Scientist: The target is an endonuclease: MTRINCVPVEELSQQHLVAEYRELPRVFGLARKARERGDPRRQDQYVLGTGHVLFFYRRLGYLADRYDALVREMQARGYKPNFTASLREAHADIPADCWGNWSPDAEALALNRQRIKERGG

The starting nanobody, numbered sequentially along its chain, is: QVQLVETGGGLVQPGGSLRLSCTASGFDFDDYWMNWVRQAPGKGLEWLSGINYDGALKSYADSVKGRFTISRDNAKNTLYLQMNSLQPDDTAVYFCAREALVQLIGGGYEADYWGQGTQVTVSS

The predicted pose of the binder on its target:
Amino acid sequence: MTRINCVPVEELSQQHLVAEYRELPRVFGLARKARERGDPRRQDQYVLGTGHVLFFYRRLGYLADRYDALVREMQARGYKPNFTASLREAHADIPADCWGNWSPDAEALALNRQRIKERGG
Amino acid sequence: QVQLVETGGGLVQPGGSLRLSCTASGFDFDDYWMNWVRQAPGKGLEWLSGINYDGALKSYADSVKGRFTISRDNAKNTLYLQMNSLQPDDTAVYFCAREALVQLIGGGYEADYWGQGTQVTVSS
């Protein structure tokens, strides 16, 4: 199951940091496919279950910036991620209205921190 | 059970080309990043290239960039590596690897599953 955190990347354990780096780019492919089929569904709140990935389909700008932050944090820890190129450049074909931004609110941060704590992170 | 089977290795002259294939079974192939890694005689593992779920993202080590091309066919559960302009330094066993995305502190590229490898020998 694809999961995107919203806490600062510095808070993530090695396990969670690497897992999010692996999974985050999948959302771009899913968003492209949903757009191509005309999927009308919306999710307007950050959630951890049903709708979690759907929330990000129109917030790809947030995700691209977060991916860059994940890469920088891994490098700062001395890890060597194999893919570091911009997701904006790699997915430039996705229409502009999908590239929204987002600032996590206190509720989203608390929700994510609690889940990370439950998962040992 | 997860299986990765490499084919397409062999003996080739310098400047030649080979196409490696890796057939996957026992898992949902299009859910995973896939990679090529090689090991030259007496040397450690060298990550060469990776490709994400749908092929939209590809990455190459500097040593092979411009000469090697990674691709995948999810309908056939197969990963490919097209190798052009081969040189003697490319002689190695070439492995298909699942999820070898990040080199951690302490070295080495690790994958959770590996194929058996296929030998590529570049010699005149």
């Amino acid at each position: 199951m694809t999961r995107i955190n919203c806490v600062p990347v510095e808070e993530l354990s090695q396990q969670h940091l690497v897992a999010e780096y692996r999974e985050l780019p999948r959302v771009f492919g899913l968003a492209r496919k949903a757009r191509e089929r005309g999927d009308p569904r919306r999710q307007d709140q950050y959630v951890l279950g049903t709708g979690h990935v759907l929330f990000f389909y129109r917030r790809l700008g947030y995700l691209a910036d977060r991916y860059d932050a994940l890469v920088r944090e891994m490098q700062a820890r001395g890890y060597k991620p194999n893919f570091t190129a911009s997701l904006r450049e790699a997915h430039a074909d996705i229409p502009a209205d999908c590239w929204g931004n987002w600032s996590p609110d206190a509720e989203a941060l608390a929700l994510n921190r609690q889940r990370i704590k439950e998962r040992g992170g | 059970q997860v299986q990765l089977v490499e084919t397409g290795g062999g003996l080739v002259q310098p400047g030649g080309s080979l196409r490696l294939s890796c057939t996957a079974s026992g898992f949902d192939f299009d859910d995973y990043w896939m990679n090529w890694v090689r090991q030259a005689p007496g040397k450690g593992l060298e990550w060469l290239s990776g490709i994400n779920y749908d092929g939209a993202l590809k990455s190459y080590a500097d040593s092979v960039k411009g000469r090697f091309t990674i691709s995948r066919d999810n309908a056939k559960n197969t990963l490919y590596l097209q190798m052009n302009s081969l040189q003697p330094d490319d002689t190695a066993v070439y492995f298909c690897a699942r999820e070898a995305l990040v080199q951690l502190i302490g070295g080495g590229y690790e994958a959770d599953y590996w194929g058996q490898g296929t030998q590529v020998t570049v010699s005149s």

Colleague: Every structure and binding effect here is computed by a structure prediction model, not measured.

Scientist: After Y53G, S59R and L104I, does the binder attach better?

Colleague: No, it is predicted to attach far less well. In the starting binder, Tyr53 hydrogen-bonds to the backbone of target Arg22 and lies against Arg26, Ser59 bonds to the target's Asn82 backbone, and Leu104 rests on target Gln14 and Tyr79. The variant has no reliable placement. Losing a ring or crowding in an arginine could be responsible.

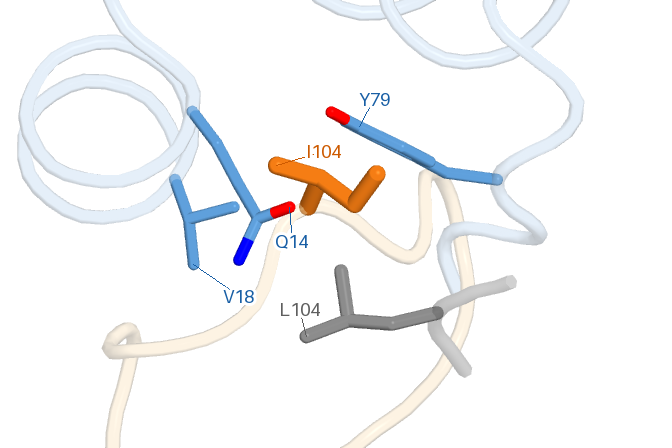
L104I laid onto the earlier pose near target Gln14, Val18 and Tyr79, with the old side chain gray, the new one orange and target residues blue. Dashes in these pictures mark polar contacts in a single prediction; a bond that most other predictions lack is treated as absent in the text.

Scientist: Do L57I, I105P and Y109I reduce affinity?

Colleague: No, predicted affinity seems steady, and the parent sequence stays. Binder residue 57 keeps target Phe83 while trading Pro25 and Leu87 for Ala90. Pro105 covers target Gly78 and Tyr79 as isoleucine did, and residue 109 loses only a faint contact with target Asn82. These sites appear to tolerate some nonpolar alternatives.

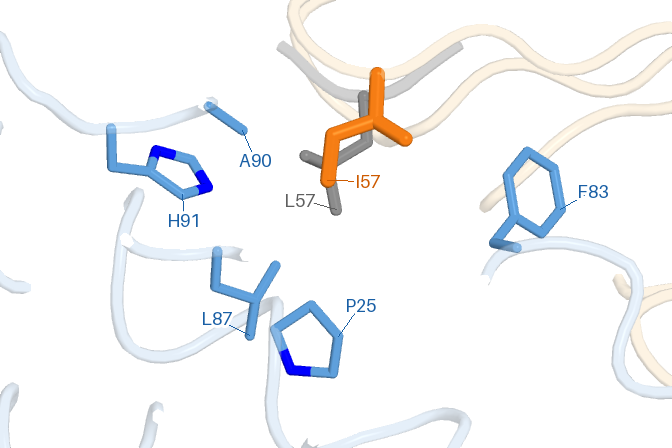
L57I with target Pro25, Phe83, Leu87, Ala90 and His91.

Scientist: Which way do G55D, I105L and E110P shift affinity?

Colleague: Upward; predicted affinity rises, and this variant becomes the parent sequence. Leu105 meets the same target residues, Gly78 and Tyr79, while binder positions 55 and 110 have no stable contact before or after. The contacts don't explain the gain, though proline might stiffen the CDR3 loop.

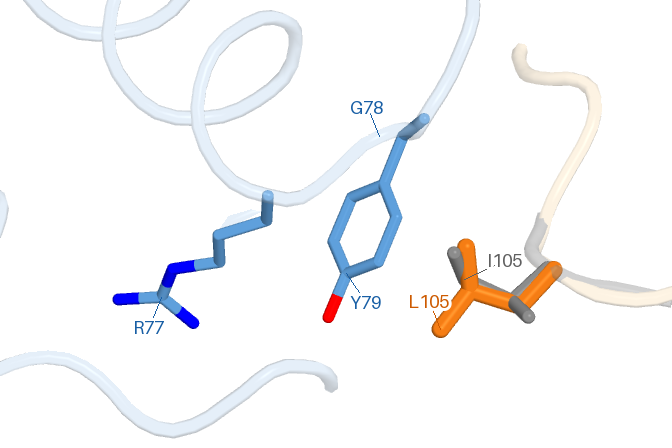
I105L beside target Arg77, Gly78 and Tyr79.

Scientist: For the variant with I51L, L104I and Y109T, which way does binding go?

Colleague: Downward: modelled binding deteriorates sharply. Ile104 still meets target Gln14 and Tyr79, but its neighbor Leu105 comes off target Gly78 and Tyr79. Binder residues 51 and 109 lose glancing contacts with target Phe83 and Asn82. Isoleucine branches closer to the backbone than leucine, which may reshape the loop.

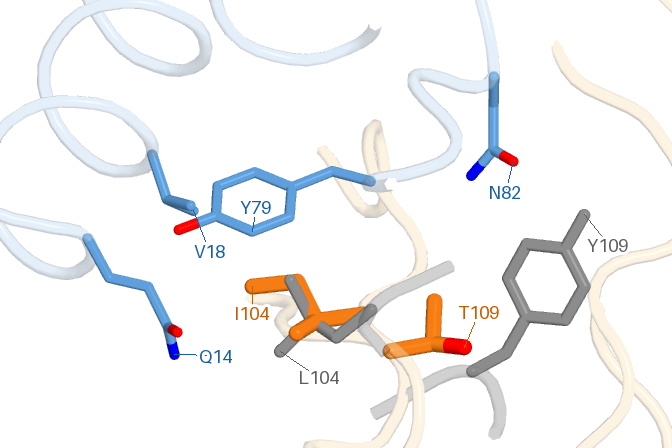
L104I and Y109T with target Gln14, Val18, Tyr79 and Asn82.

Scientist: Would you expect Y53D, E99Y and Q103Y to loosen the binder's hold?

Colleague: Yes, the predicted hold loosens greatly, leaving no trustworthy pose. In the parent sequence, Tyr53 lies against target Arg22 and Arg26, Glu99 grazes that Arg22, and Gln103 pairs backbones with target Lys80. Aspartate complements arginine's charge but lacks tyrosine's broad packing surface, and the two new rings may fit poorly.

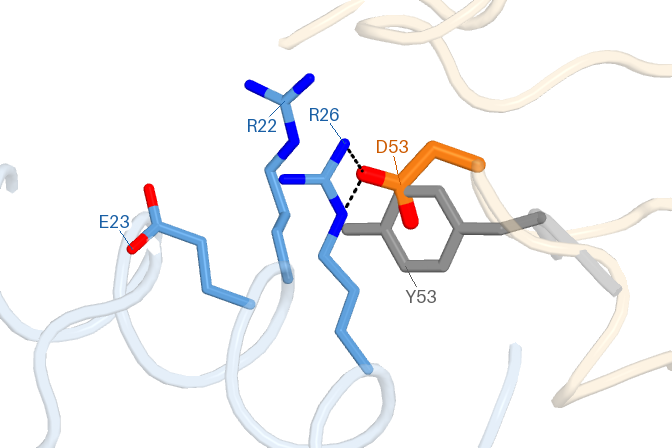
Y53D near target Arg22, Glu23 and Arg26.

Scientist: If D55G, L105P and G108D were made, would binding suffer?

Colleague: Yes, binding is expected to suffer. Pro105 retains target Gly78 and Tyr79, and binder positions 55 and 108 have no lasting contact either way, so the contacts offer no explanation. The variant does remove two of the mutations carried forward, along with a glycine that may help CDR3 turn.

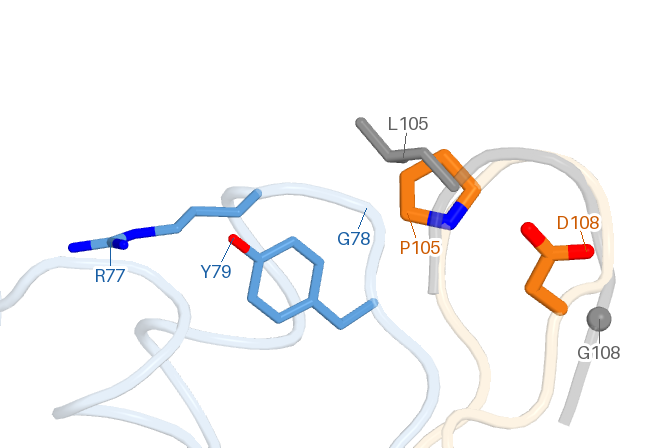
L105P and G108D with target Arg77, Gly78 and Tyr79.

Scientist: Does the binder attach better after N52V, L101Q and Y109K?

Colleague: No, its computed attachment is much weaker. Leu101 lies against target Arg22 and makes two hydrogen bonds from its backbone to target Asn82. Gln101 keeps only one, despite adding contact with target Tyr21. Val52 reaches target Phe83, but binder Trp33 leaves target Pro25, and residue 109 no longer brushes Asn82. A polar side chain at 101 may seat the loop less well.

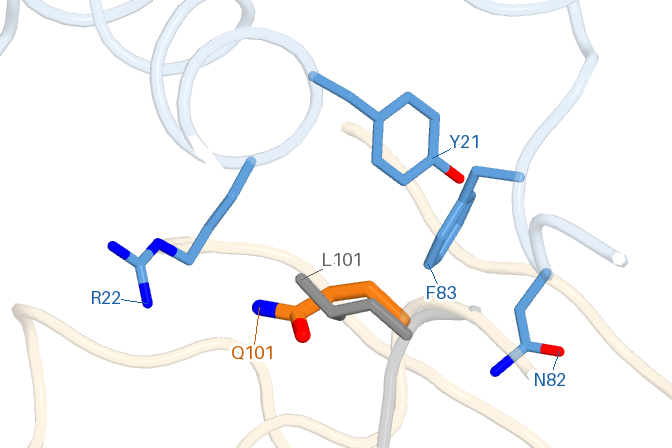
L101Q among target Tyr21, Arg22, Asn82 and Phe83.

Scientist: Do G50I, L57W and K58M lower affinity?

Colleague: Yes, predicted affinity falls steeply, and the binder's position becomes uncertain. In the parent sequence, Gly50 and Lys58 skim target Phe83, while Leu57 sits against target Pro25 and Leu87. Hydrophobic residues suit that patch chemically, but isoleucine and tryptophan may need more room than it offers.

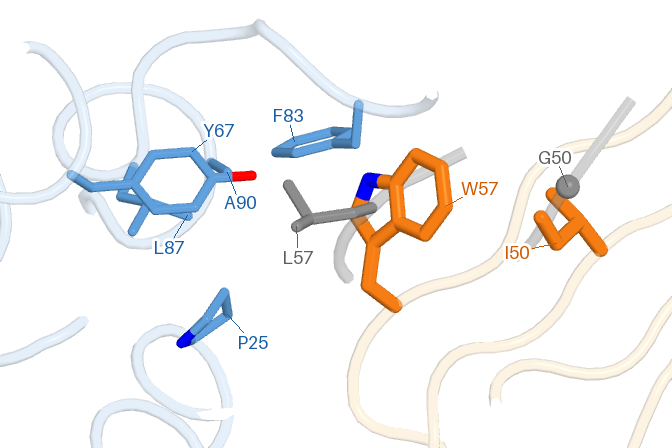
L57W and G50I with target Pro25, Tyr67, Phe83, Leu87 and Ala90.

Scientist: Predict how D31I, G50Y and L101A shift affinity.

Colleague: Downward; affinity is predicted to drop a long way, with no convincing complex. Binder Asp31 forms a salt bridge with target Arg26, which isoleucine cannot make. Alanine at 101 offers little surface to target Arg22, and position 50 again gains bulk. Any of these could contribute.

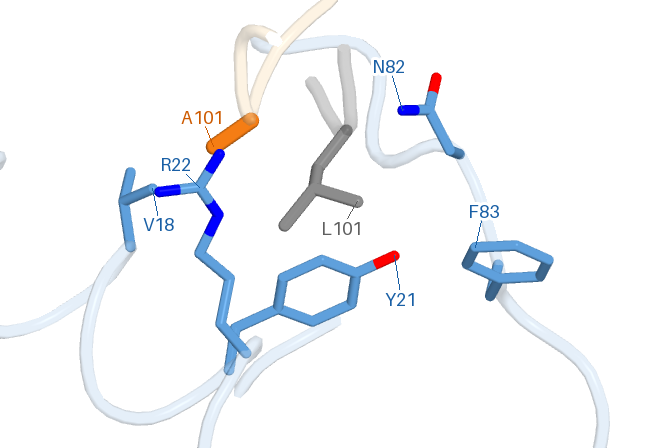
L101A near target Val18, Tyr21, Arg22, Asn82 and Phe83.

Scientist: In which direction does binding move with G50Y, D54F and Y109T?

Colleague: Downward: computed binding deteriorates badly, and no dependable pose emerges. All three original residues make only light contact: Gly50 with target Phe83, Asp54 with target Gly29 and Arg32, and Tyr109 with target Asn82. Enlarging position 50 is the common thread with the previous two variants, suggesting that glycine matters for the space it leaves.

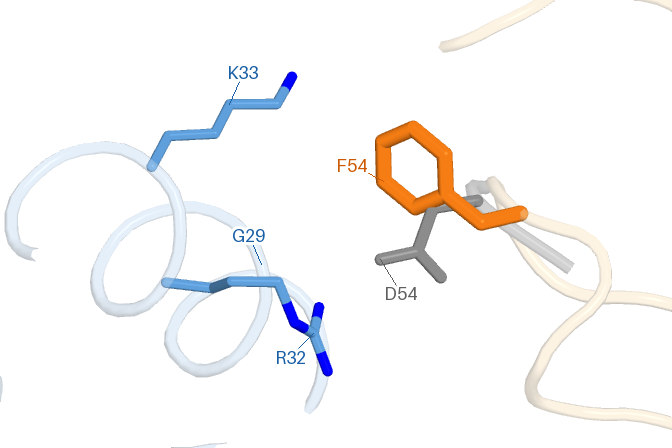
D54F laid onto the earlier pose near target Gly29, Arg32 and Lys33.

Scientist: Would W33Y, L101Q and V102Y loosen the hold?

Colleague: Yes, the modelled hold is far looser. Val102 nestles among target Tyr21, Met74 and Pro81, whereas Tyr102 lies on target Ala19, perhaps because it is too large for that hydrophobic pocket. Gln101 loses the bonds to target Asn82 and bonds to Arg22 instead, and binder Gln103 loses its pairing with target Lys80. Tyr33 preserves tryptophan's bond to the Arg22 backbone, but binder Tyr53 loses its own.

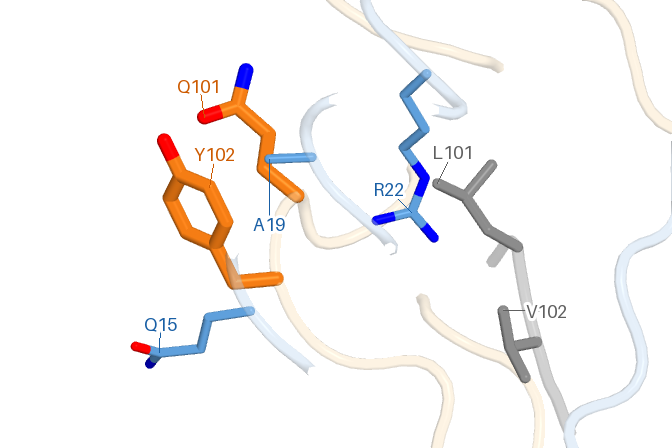
V102Y and L101Q near target Gln15, Ala19 and Arg22, with the old binder laid onto the new pose.

Scientist: Would binding suffer with L57K, S59D and V102N?

Colleague: Yes, predicted binding suffers heavily, and the variant cannot be placed with confidence. Leu57 and Val102 normally meet hydrophobic target surfaces, and Ser59 bonds to the target's Asn82 backbone beside Phe83. Burying charged or polar groups there probably costs them their contact with water for little return.

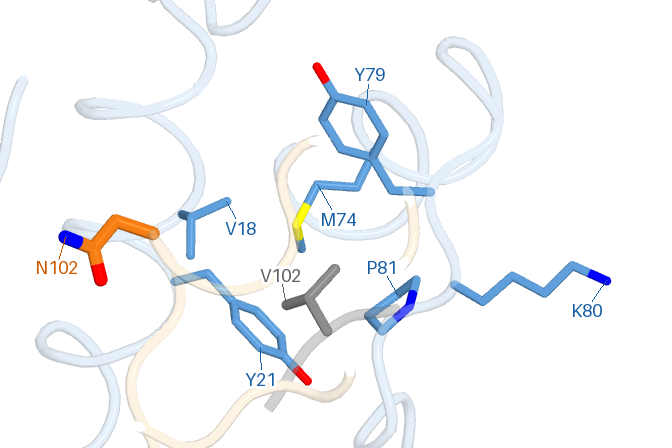
V102N laid onto the earlier pose among target Val18, Tyr21, Met74, Tyr79, Lys80 and Pro81.

Scientist: After F29L, N52G and A100M, does the binder attach better?

Colleague: Yes, it is predicted to attach far better, and all three mutations join the parent sequence. Met100 keeps alanine's backbone bond to target Asn82, position 29 still has no stable contact, and Gly52 gives up a slight touch on target Pro25. The gains appear nearby: binder Asp54 hydrogen-bonds to target His91, and binder Ala56 settles against Ala90 and His91, although Leu57 leaves target Leu87. Glycine may let CDR2 lean toward that helix, but its effect isn't isolated.

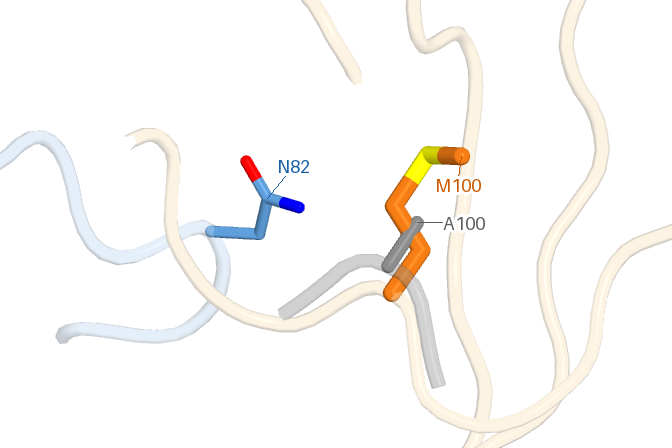
A100M beside target Asn82.

Scientist: Do E99D, V102E and L105H reduce affinity?

Colleague: Yes, computed affinity decreases. Val102 fits against target Met74, Tyr79 and Pro81, but Glu102 only grazes target Lys80 and Asn82, as if the charge avoids the pocket. His105 keeps target Tyr79 without Gly78, and Asp99 exchanges packing on target Arg22 for a backbone bond. Binder Tyr109 also loses the hydrogen bond to Asn82 that it makes in the parent sequence.

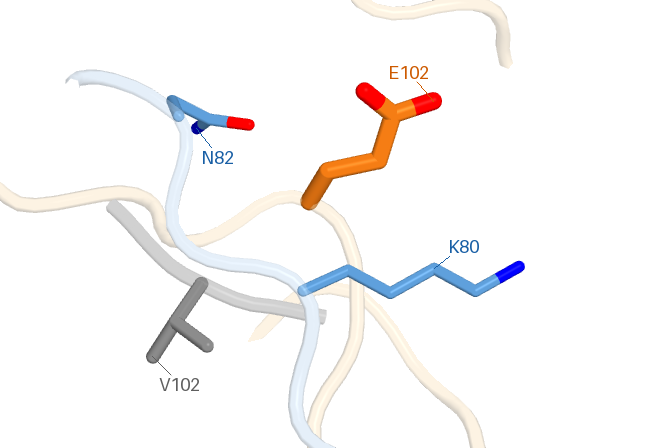
V102E near target Lys80 and Asn82, with the old binder laid onto the new pose.

Scientist: Where do D54S, K58D and E99R take affinity?

Colleague: Downward; affinity is expected to drop. Glu99 sits near the like-charged target Glu23, but Arg99 meets a like charge too, in target Arg22, so the reversal may just exchange repulsions. Ser54 loses the bond to target His91, while residue 58 still skims target Phe83. The salt bridge from binder Asp31 to target Arg26 also disappears, along with some CDR2 packing.

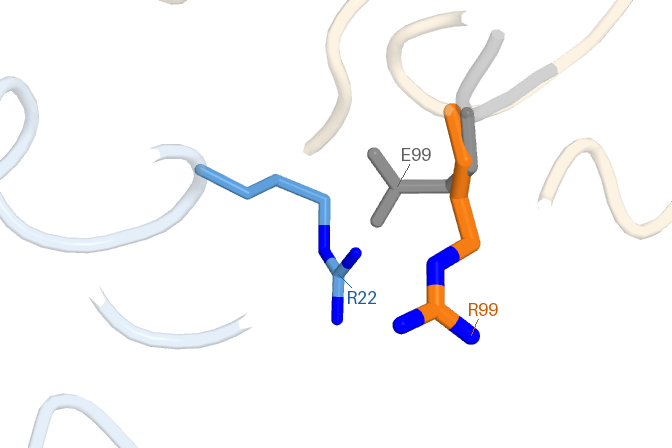
E99R beside target Arg22.

Scientist: And the direction of binding for W33D, L57I and Y109I?

Colleague: Downward: predicted binding deteriorates severely, with no reliable pose. Trp33 bonds to the target's Arg22 backbone and spans Pro25 and Phe83, which a small, charged aspartate is unlikely to manage. L57I and Y109I appeared in a neutral variant earlier, making W33D the main suspect. However, in this parent sequence Leu57 also meets target His91 and Tyr109 bonds to target Asn82, so they may now matter more.

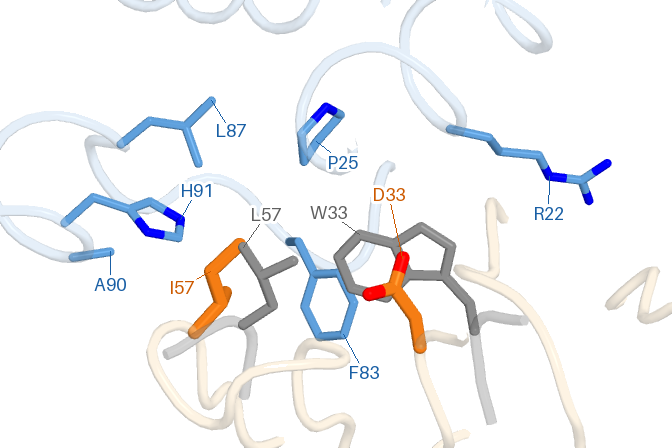
L57I and W33D with target Arg22, Pro25, Phe83, Leu87, Ala90 and His91.

Scientist: Which design is best overall?

Colleague: The one combining G55D, I105L and E110P with F29L, N52G and A100M. It has a confidently modelled interface and is predicted to bind far better than the start: QVQLVETGGGLVQPGGSLRLSCTASGFDLDDYWMNWVRQAPGKGLEWLSGIGYDDALKSYADSVKGRFTISRDNAKNTLYLQMNSLQPDDTAVYFCAREMLVQLLGGGYPADYWGQGTQVTVSS

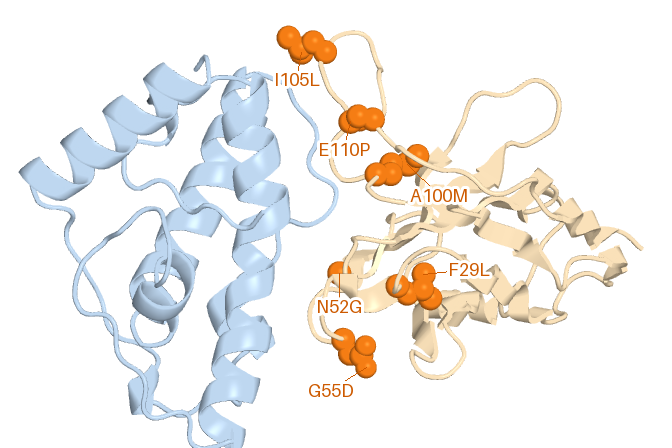
The final complex, with the target pale blue, the binder pale orange and side chains that differ from the start as orange spheres.

Scientist: What does this target want from a binder?

Colleague: The predictions favor a CDR3 whose backbone, at positions 100, 101 and 103, hydrogen-bonds to target Asn82 and Lys80, with binder Tyr109 also holding Asn82. Around those bonds they favor nonpolar side chains: Leu101 against target Tyr21 and Arg22, a compact Val102 among target Met74, Tyr79 and Pro81, and leucines at 104 and 105 over Tyr79.

In the other loops, they favor aromatic Trp33 and Tyr53 against the target's Arg22 to Arg26 stretch, acidic Asp31 opposite Arg26, and hydrophobic Leu57 and small Ser59 beside target Phe83. The best design also brings Asp54 and Ala56 up to target His91, possibly through a change in loop shape.

They disfavor bulk at binder position 50, charge at 59, large or polar residues at 102, replacing Leu101 with alanine or glutamine, and removing the rings at 33 or 53. Because every variant changes three residues together, each of these preferences remains an inference.